# Substitutions in a minibinder against an ASCH domain-containing protein

The target was an ASCH domain-containing protein from Aphanomyces astaci.

Target sequence: MPMHCNSRLSRPWVDPNPHFRQDLALFHSVLSHSSVASADLASRSLPQLHFHSSFVHPISVDQTKTLTIRLESDPKHDDATSLLAASMFPFSTVVAVTNATNTPFAYLFVTAIEHINIQDLTLDHANGEGLPTLADLHATLHRFYTPDKLEPGTRCLVLHFRLVAAAVGQGASI

Starting minibinder: SEEEFEALRRTLRIIAANNRARSGSPFSEEQIEPYLELAARILEIMGLPFTEEVRREVAEILSQ

The two are predicted to dock like this:
């Protein structure tokens, strides 16, 4: 397996044309014609994406949180982050679970993966976290990471997603 | 269901038409490959098959 060794740069997704994001949004809209039930998704072996329980409502109800930011250097990524960091094609379904109990609360369609320095995070990234300002985004990151892990050149993975379905009957602890 | 496949067909026609309007030519075979994989993923979510016949139809529409 001599070709497997360089996960950092070997397979980042690059949009195939400048209009791809408009086309991706049209593809996603096809799901509005579907009657996919969350029970059908629950029967599948989907990779897990872990969230603090405070994000359940913003992700699955308000839909104000449409991305998550992870550090590339994190030694323990969840299954979904690990799979997507190595993927040439990010457009996948994942199950969102809470950190403490692994309780499913949503099914998400991943629409983009970015590899970006902390210093290059934008207001759009803050808004995608459900935060009004870039300063709020940095304050939130400092709640989860020590300052030595948040240097301006630190690399992040930004996973963009949209809600497919809320998880129904999953313990009701939202 | 046939309604769900028709929704996909309508979306593909819009994508193909927008490409022709912007670029002046249809998608090439190389250009449609990411869209074929995306269609497969959308159909998988919907619980619908991505058969060779469906793959061929998607490619045909995108090449218009």
């Amino acid at each position: 397996m001599p070709m497997h060794c360089n996960s950092r740069l070997s397979r980042p997704w690059v949009d195939p044309n400048p209009h791809f994001r408009q086309d991706l949004a049209l593809f996603h809209s096809v799901l509005s014609h579907s009657s996919v039930a969350s029970a059908d998704l629950a029967s599948r072996s989907l990779p897990q994406l872990h969230f603090h329980s405070s994000f359940v409502h913003p992700i699955s109800v308000d839909q104000t949180k449409t991305l998550t930011i992870r550090l590339e250097s994190d030694p323990k990524h969840d299954d979904a982050t690990s799979l997507l960091a190595a993927s040439m094609f990010p457009f996948s379904t994942v199950v969102a679970v809470t950190n403490a109990t692994n309780t499913p609360f949503a099914y998400l369609f991943v629409t983009a993966i970015e590899h970006i320095n902390i210093q290059d995070l934008t207001l759009d990234h803050a808004n995608g976290e459900g935060l009004p300002t870039l300063a709020d985004l940095h304050a939130t990151l400092h709640r989860f990471y020590t300052p030595d892990k948040l240097e301006p050149g630190t690399r992040c993975l930004v996973l963009h997603f949209r809600l497919v379905a809320a998880a129904v009957g999953q313990g009701a602890s939202i | 269901s046939e309604e769900e496949f028709e929704a996909l067909r309508r979306t593909l026609r819009i994508i193909a038409a927008n490409n022709r309007a912007r670029s002046g030519s249809p998608f090439s075979e190389e250009q449609i490959e990411p869209y074929l994989e995306l269609a497969a993923r959308i159909l998988e979510i919907m619980g619908l098959p991505f058969t060779e016949e469906v793959r061929r139809e998607v490619a045909e529409i995108l090449s218009q």

All structures and outcomes here were computed, not measured, so experiments might show different effects on binding.

## Step 1: I15→K, E44→Q, I45→N

With I15→K, E44→Q and I45→N, the binder ended up with far worse predicted binding than the starting design, which remained the baseline. Its I15, on helix 1, had rested against target D23, L26 and F27, and its I45, on helix 2, against L31 and F109. The variant could not be placed reliably, so a penalty for bringing lysine against hydrophobic side chains was only a guess.

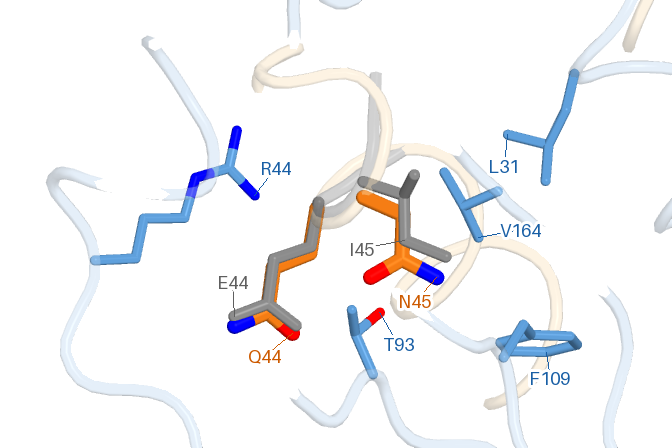
I45→N and E44→Q overlaid on the earlier pose, with old side chains gray, new ones orange, and target residues including L31, R44 and F109 blue. Dashes in these pictures mark polar contacts in a single prediction; the text counts only contacts that most of the models share.

## Step 2: R22→L, P34→Y, E44→M

The variant carrying R22→L, P34→Y and E44→M was predicted to bind less strongly than the baseline. Leucine still touched target H19 but could not hydrogen-bond to it as arginine had, and binder E4 lost its bond to target S34. The tyrosine reached target W13 as well as P16, and binder N19 and F27 picked up target H19, but these gains apparently did not compensate.

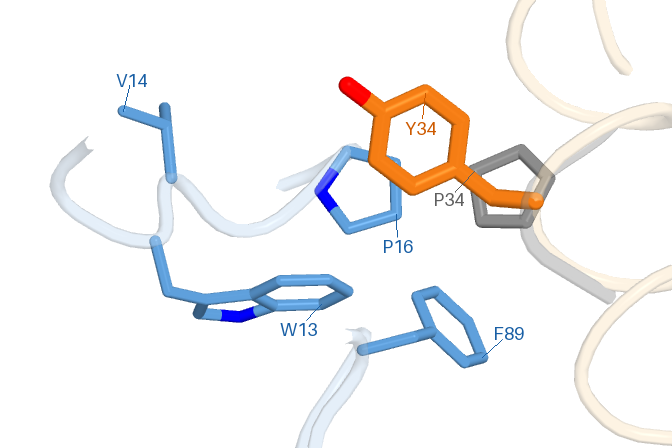
P34→Y beside target W13, V14, P16 and F89.

## Step 3: N18→V, L38→F, R41→Q

Once the binder took on N18→V, L38→F and R41→Q, its modelled engagement was severely impaired. Binder N18 had been marginal, but L38 had nestled among target F20, L24, F27 and F91. The bulkier phenylalanine exchanged F20 and F91 for H28 and F109, while glutamine traded arginine's packing against target F89 and F91 for S92 and T93. Either retreat from those aromatic rings could have been costly.

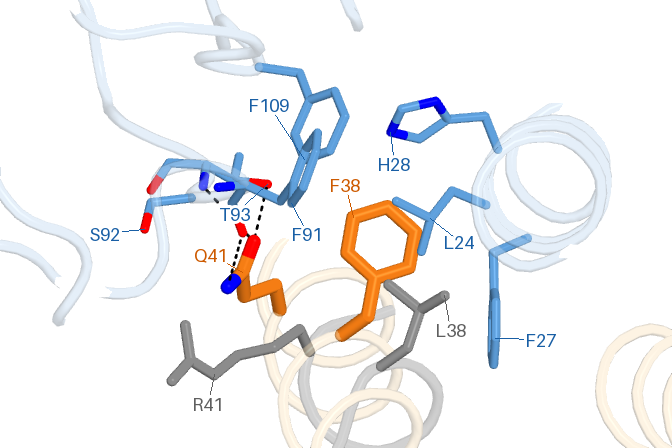
L38→F and R41→Q with target L24, F27, H28, F91, S92, T93 and F109.

## Step 4: E37→L, R41→Q, E44→R

When it came to E37→L, R41→Q and E44→R, predicted binding got worse. Binder position 37 still met target F89, and position 44 kept its backbone hydrogen bond to target R44. Glutamine held the bond to the target's F91 backbone but again gave up packing against F89 and F91, making it a plausible culprit, though it was not tested alone.

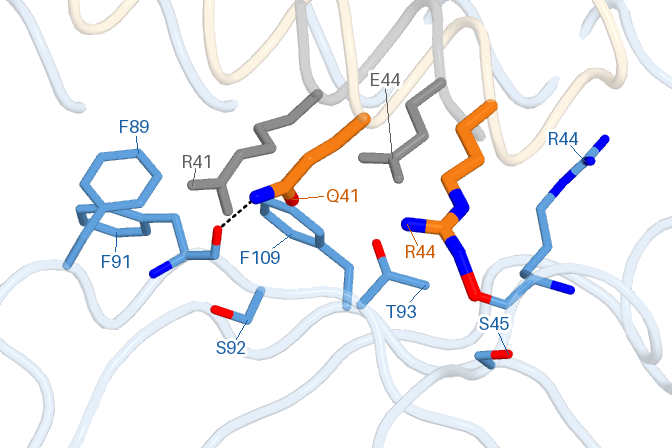
R41→Q and E44→R near target R44, F89, F91 and F109.

## Step 5: I14→A, E37→R, I45→S

As for I14→A, E37→R and I45→S, the binder ended up binding better in the prediction, and this became the baseline. Alanine only grazed target L26, as isoleucine had, arginine kept the contact with target F89, and serine stayed against target F109 while releasing L31. Elsewhere, binder E4 moved its hydrogen bond from target S34 to S35, and binder T11 gained one to the target's L26 backbone. A subtle reseating may have helped, but no single substitution could be credited.

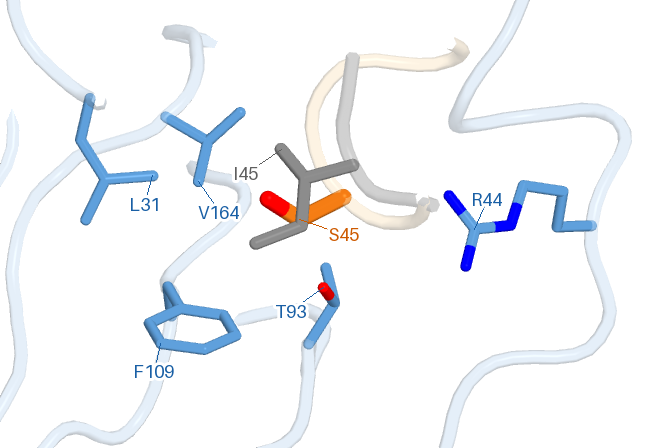
I45→S among target L31, R44, T93, F109 and V164.

## Step 6: R41→K

The R41→K variant was computed to bind far less strongly than the baseline. Lysine preserved the charge and the packing against target F89, F91 and F109, but lost the hydrogen bonds to S92 and the F91 backbone. Taken with the glutamine variants, this suggested that the site needed aromatic packing and hydrogen bonding together, which arginine's flat guanidinium group could supply.

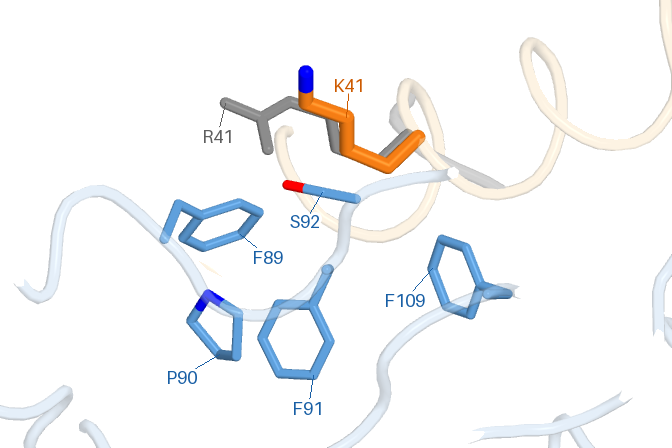
R41→K with target F89, F91, S92 and F109.

## Step 7: I42→V

When the binder took on I42→V, its expected engagement was greatly impaired. The isoleucine, on helix 2, had lain against target F27 and F109. Valine, a carbon shorter, may have left that hydrophobic space underfilled, although no dependable complex emerged to confirm it.

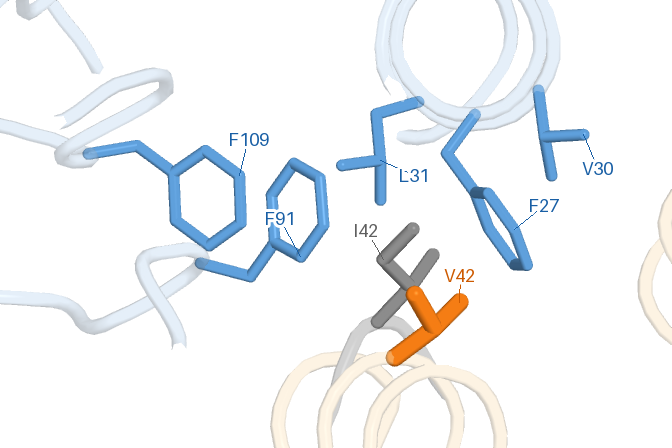
I42→V near target F27, V30, L31 and F109.

## Step 8: I15→R, R22→H, E44→D

With I15→R, R22→H and E44→D, modelled binding got far worse. In the baseline, binder I15 had touched target D23 and F27, while salt bridges joined binder R22 to target D23 and binder E44 to target R44. The substitutions put a charge at a packing position and shortened both bridging side chains. Any of them might have mattered, as the variant's placement was uncertain.

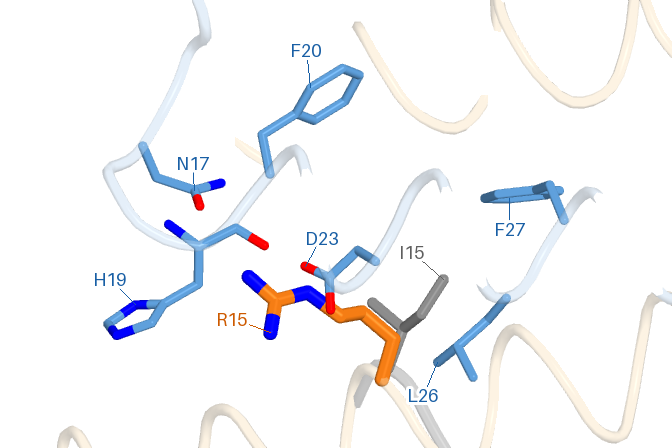
I15→R overlaid on the earlier pose, with target H19, F20, D23, L26 and F27.

## Step 9: E4→R

Given E4→R, the binder ended up with far weaker predicted binding. This glutamate, near the start of helix 1, had lain against target H33 and S34 and hydrogen-bonded to the side chain and backbone of S35. No trustworthy pose was found, but arginine, a donor, presumably could not replace the carboxylate as an acceptor.

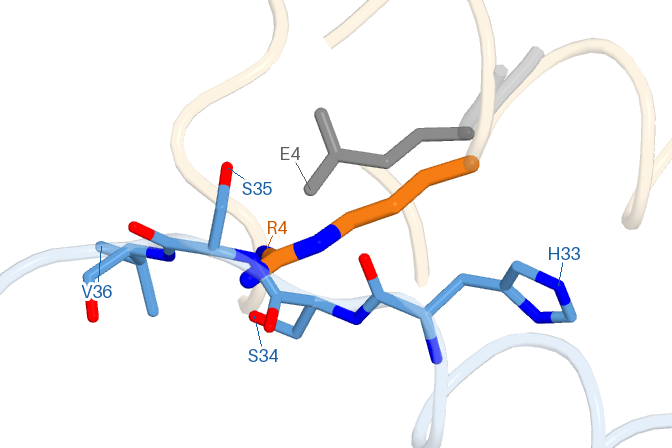
E4→R overlaid on the earlier pose, beside target H33, S34, S35 and V36.

## Step 10: R22→A, P34→S, E44→L

The variant with R22→A, P34→S and E44→L was predicted to bind much less strongly than the baseline. Alanine could not reproduce arginine's salt bridge to target D23, nor leucine the glutamate's bridge to target R44, and serine removed the proline ring that had met target P16. Without a reliable structure, these likely costs could not be separated.

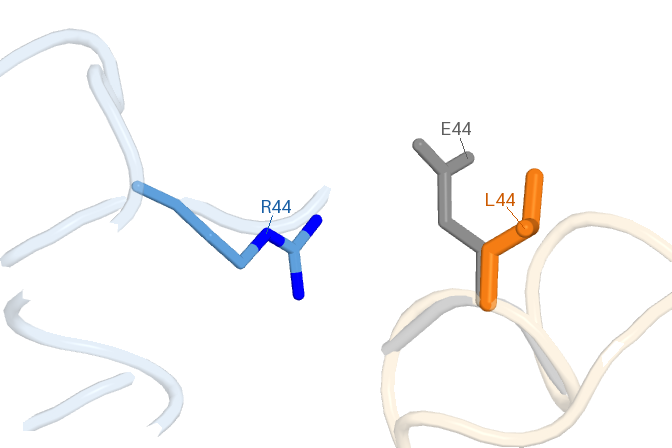
E44→L overlaid on the earlier pose, next to target R44.

## Step 11: A14→S

After the binder took on A14→S, its computed engagement was badly impaired. Alanine had merely brushed target L26, and serine made no lasting contact, so local interactions did not explain the drop. Binder E4 did lose its hold on target H33 and S35, perhaps because serine, a poorer helix former, unsettled helix 1.

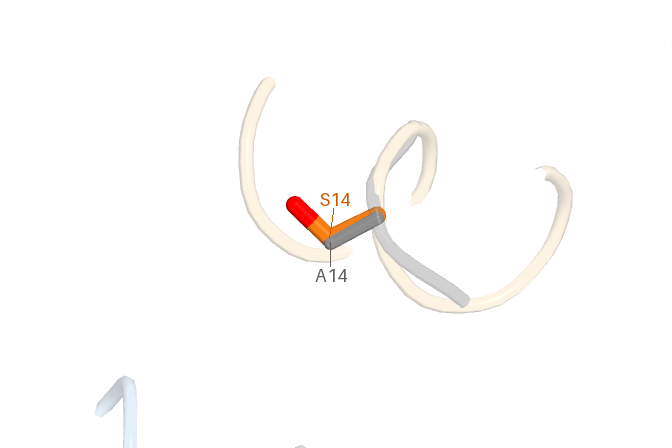
A14→S with the old binder overlaid on the new pose and no target residue near enough to draw.

## Step 12: T11→V, Y35→G, I42→W

When it came to T11→V, Y35→G and I42→W, predicted binding got far worse. Valine lacked the hydroxyl for bonding to the target's L26 backbone, glycine erased a side chain that had engaged target N17, F20 and D23, and tryptophan probably crowded target F27 and F109. The binder found no well-defined position, leaving the blame unresolved.

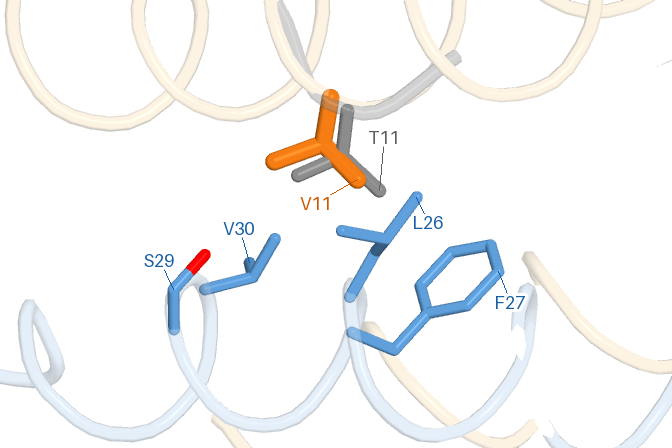
T11→V overlaid on the earlier pose, with target L26, F27, S29 and V30.

## Step 13: L8→I

As for L8→I, the binder ended up with better predicted binding, and the substitution joined the baseline. Isoleucine touched target F27 and V30 just as leucine had. Elsewhere, binder E4 added a hydrogen bond to target S34 and binder S45 one to target T93, while packing against target H33 and the bond from binder T11 disappeared. The differently branched side chain may have adjusted how helix 1 sat.

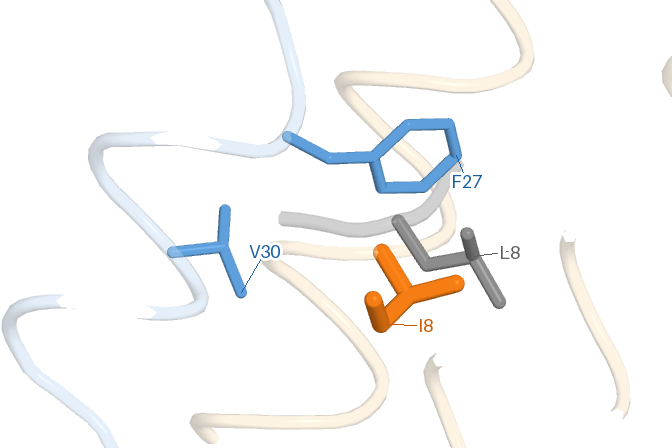
L8→I against target F27 and V30.

## Step 14: P34→A, E44→R, S45→K

The variant bearing P34→A, E44→R and S45→K was expected to bind far less strongly than the baseline. Alanine still met target P16, but binder position 44 let go of target R44, and lysine only skimmed the surface where serine had bonded to target T93. Binder positions 38, 41, 42 and 45 all lost target F109, suggesting that helix 2 had eased away there.

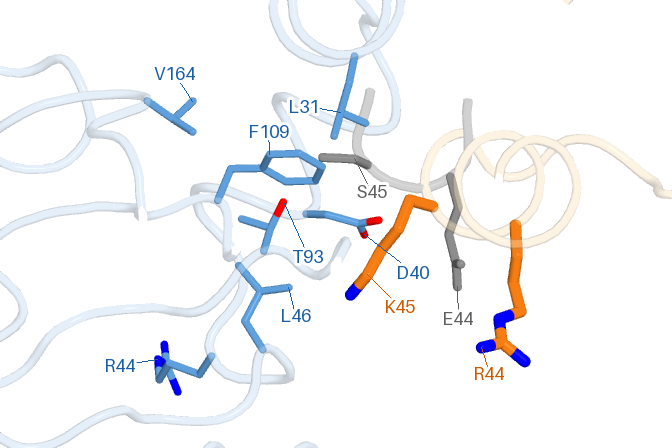
S45→K and E44→R near target L31, D40, R44, T93 and F109.

## Step 15: E4→H, R22→N, R37→M

Once the binder took on E4→H, R22→N and R37→M, its modelled engagement was sharply impaired. It adopted a different pose: histidine lay against target L26 instead of S34 and S35, asparagine against target P90 and F91 instead of H19 and D23, and methionine found no stable partner. Losing polar anchors at both ends of helix 1 may have allowed the move.

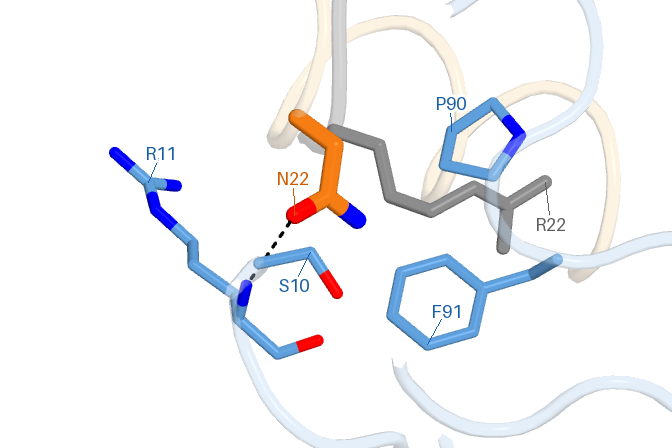
R22→N with the old binder overlaid on the new pose, near target S10, R11, P90 and F91.

## Step 16: I42→F

With I42→F, computed binding got much worse. Phenylalanine kept isoleucine's contacts with target F27, L31 and F109 and added L24, but binder E4 lost target S35 and binder I8 lost target V30. The ring seemed to be accommodated at the expense of helix 1. Together with the valine result, this pointed to a narrow size tolerance.

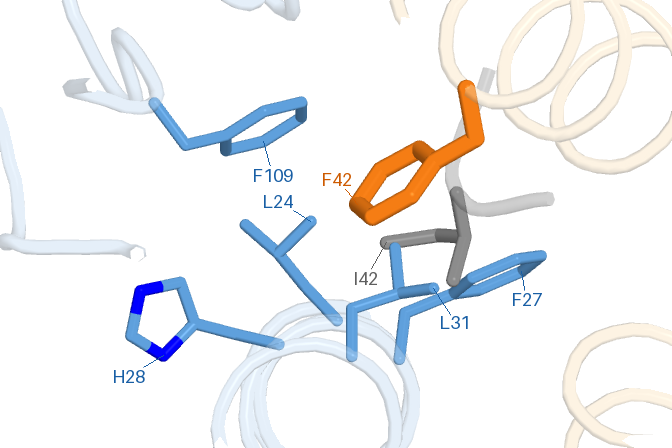
I42→F among target L24, F27, H28, L31 and F109.

## Step 17: T11→E, I15→V, I42→Q

Given T11→E, I15→V and I42→Q, the binder ended up binding far worse in the prediction. Each original side chain had leaned on target F27. Surrounding that ring with a charge, a smaller side chain and a polar amide probably spoiled the hydrophobic fit, though there was no credible pose to inspect.

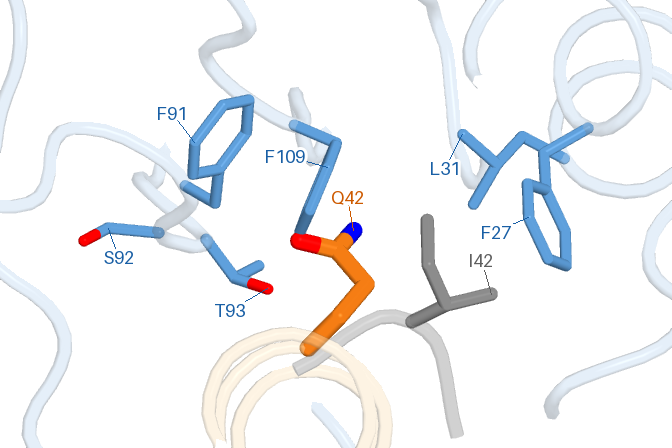
I42→Q overlaid on the earlier pose, with target F27, L31, F91 and F109.

## Step 18: Y35→L

The Y35→L variant was predicted to bind far less strongly than the baseline. The tyrosine, early in helix 2, had packed against target F20 and D23 while hydrogen-bonding to N17 and D23. Leucine offered neither the ring nor the hydroxyl, which may be why the variant could not be placed with confidence.

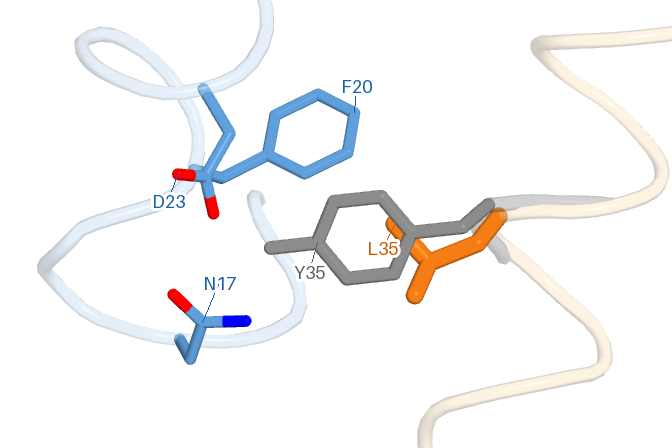
Y35→L overlaid on the earlier pose, beside target N17, F20 and D23.

## The final design and what the target wanted

The best design by predicted binding came from step 13 and carried L8→I, I14→A, E37→R and I45→S.

Final sequence: SEEEFEAIRRTLRAIAANNRARSGSPFSEEQIEPYLRLAARILESMGLPFTEEVRREVAEILSQ

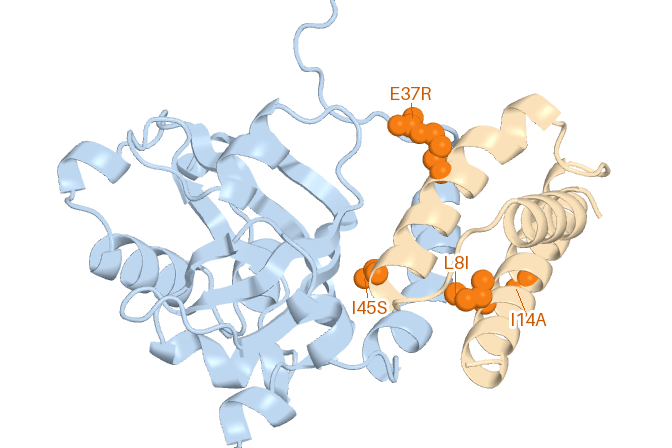
The final complex, with the target pale blue, the binder pale orange, and the side chains from L8→I, I14→A, E37→R and I45→S as orange spheres.

The predictions favored medium-sized aliphatic side chains over the target's hydrophobic surface around F27, V30, L31 and F109, supplied by binder I8, I15, L38 and I42. Isoleucine outperformed leucine at position 8 and both valine and phenylalanine at 42. The case for I15 and L38 rested on their contacts and on combined substitutions.

Around that core, the predictions favored specific polar groups on the binder: glutamate at 4 for target S34 and S35, tyrosine at 35 for target N17 and D23, and arginine at 41 for the target's F91 backbone and neighboring rings. Less directly, they supported arginine at 22 opposite target D23, a backbone hydrogen bond from position 44 to target R44, and a small serine at 45 beside target T93 and F109.

They argued against reversing the charge at binder position 4, placing serine at 14, resizing 42, or bringing charged side chains against target F27. Even conservative replacements, such as lysine for R41, were predicted to be costly where shape and hydrogen bonding appeared to work together.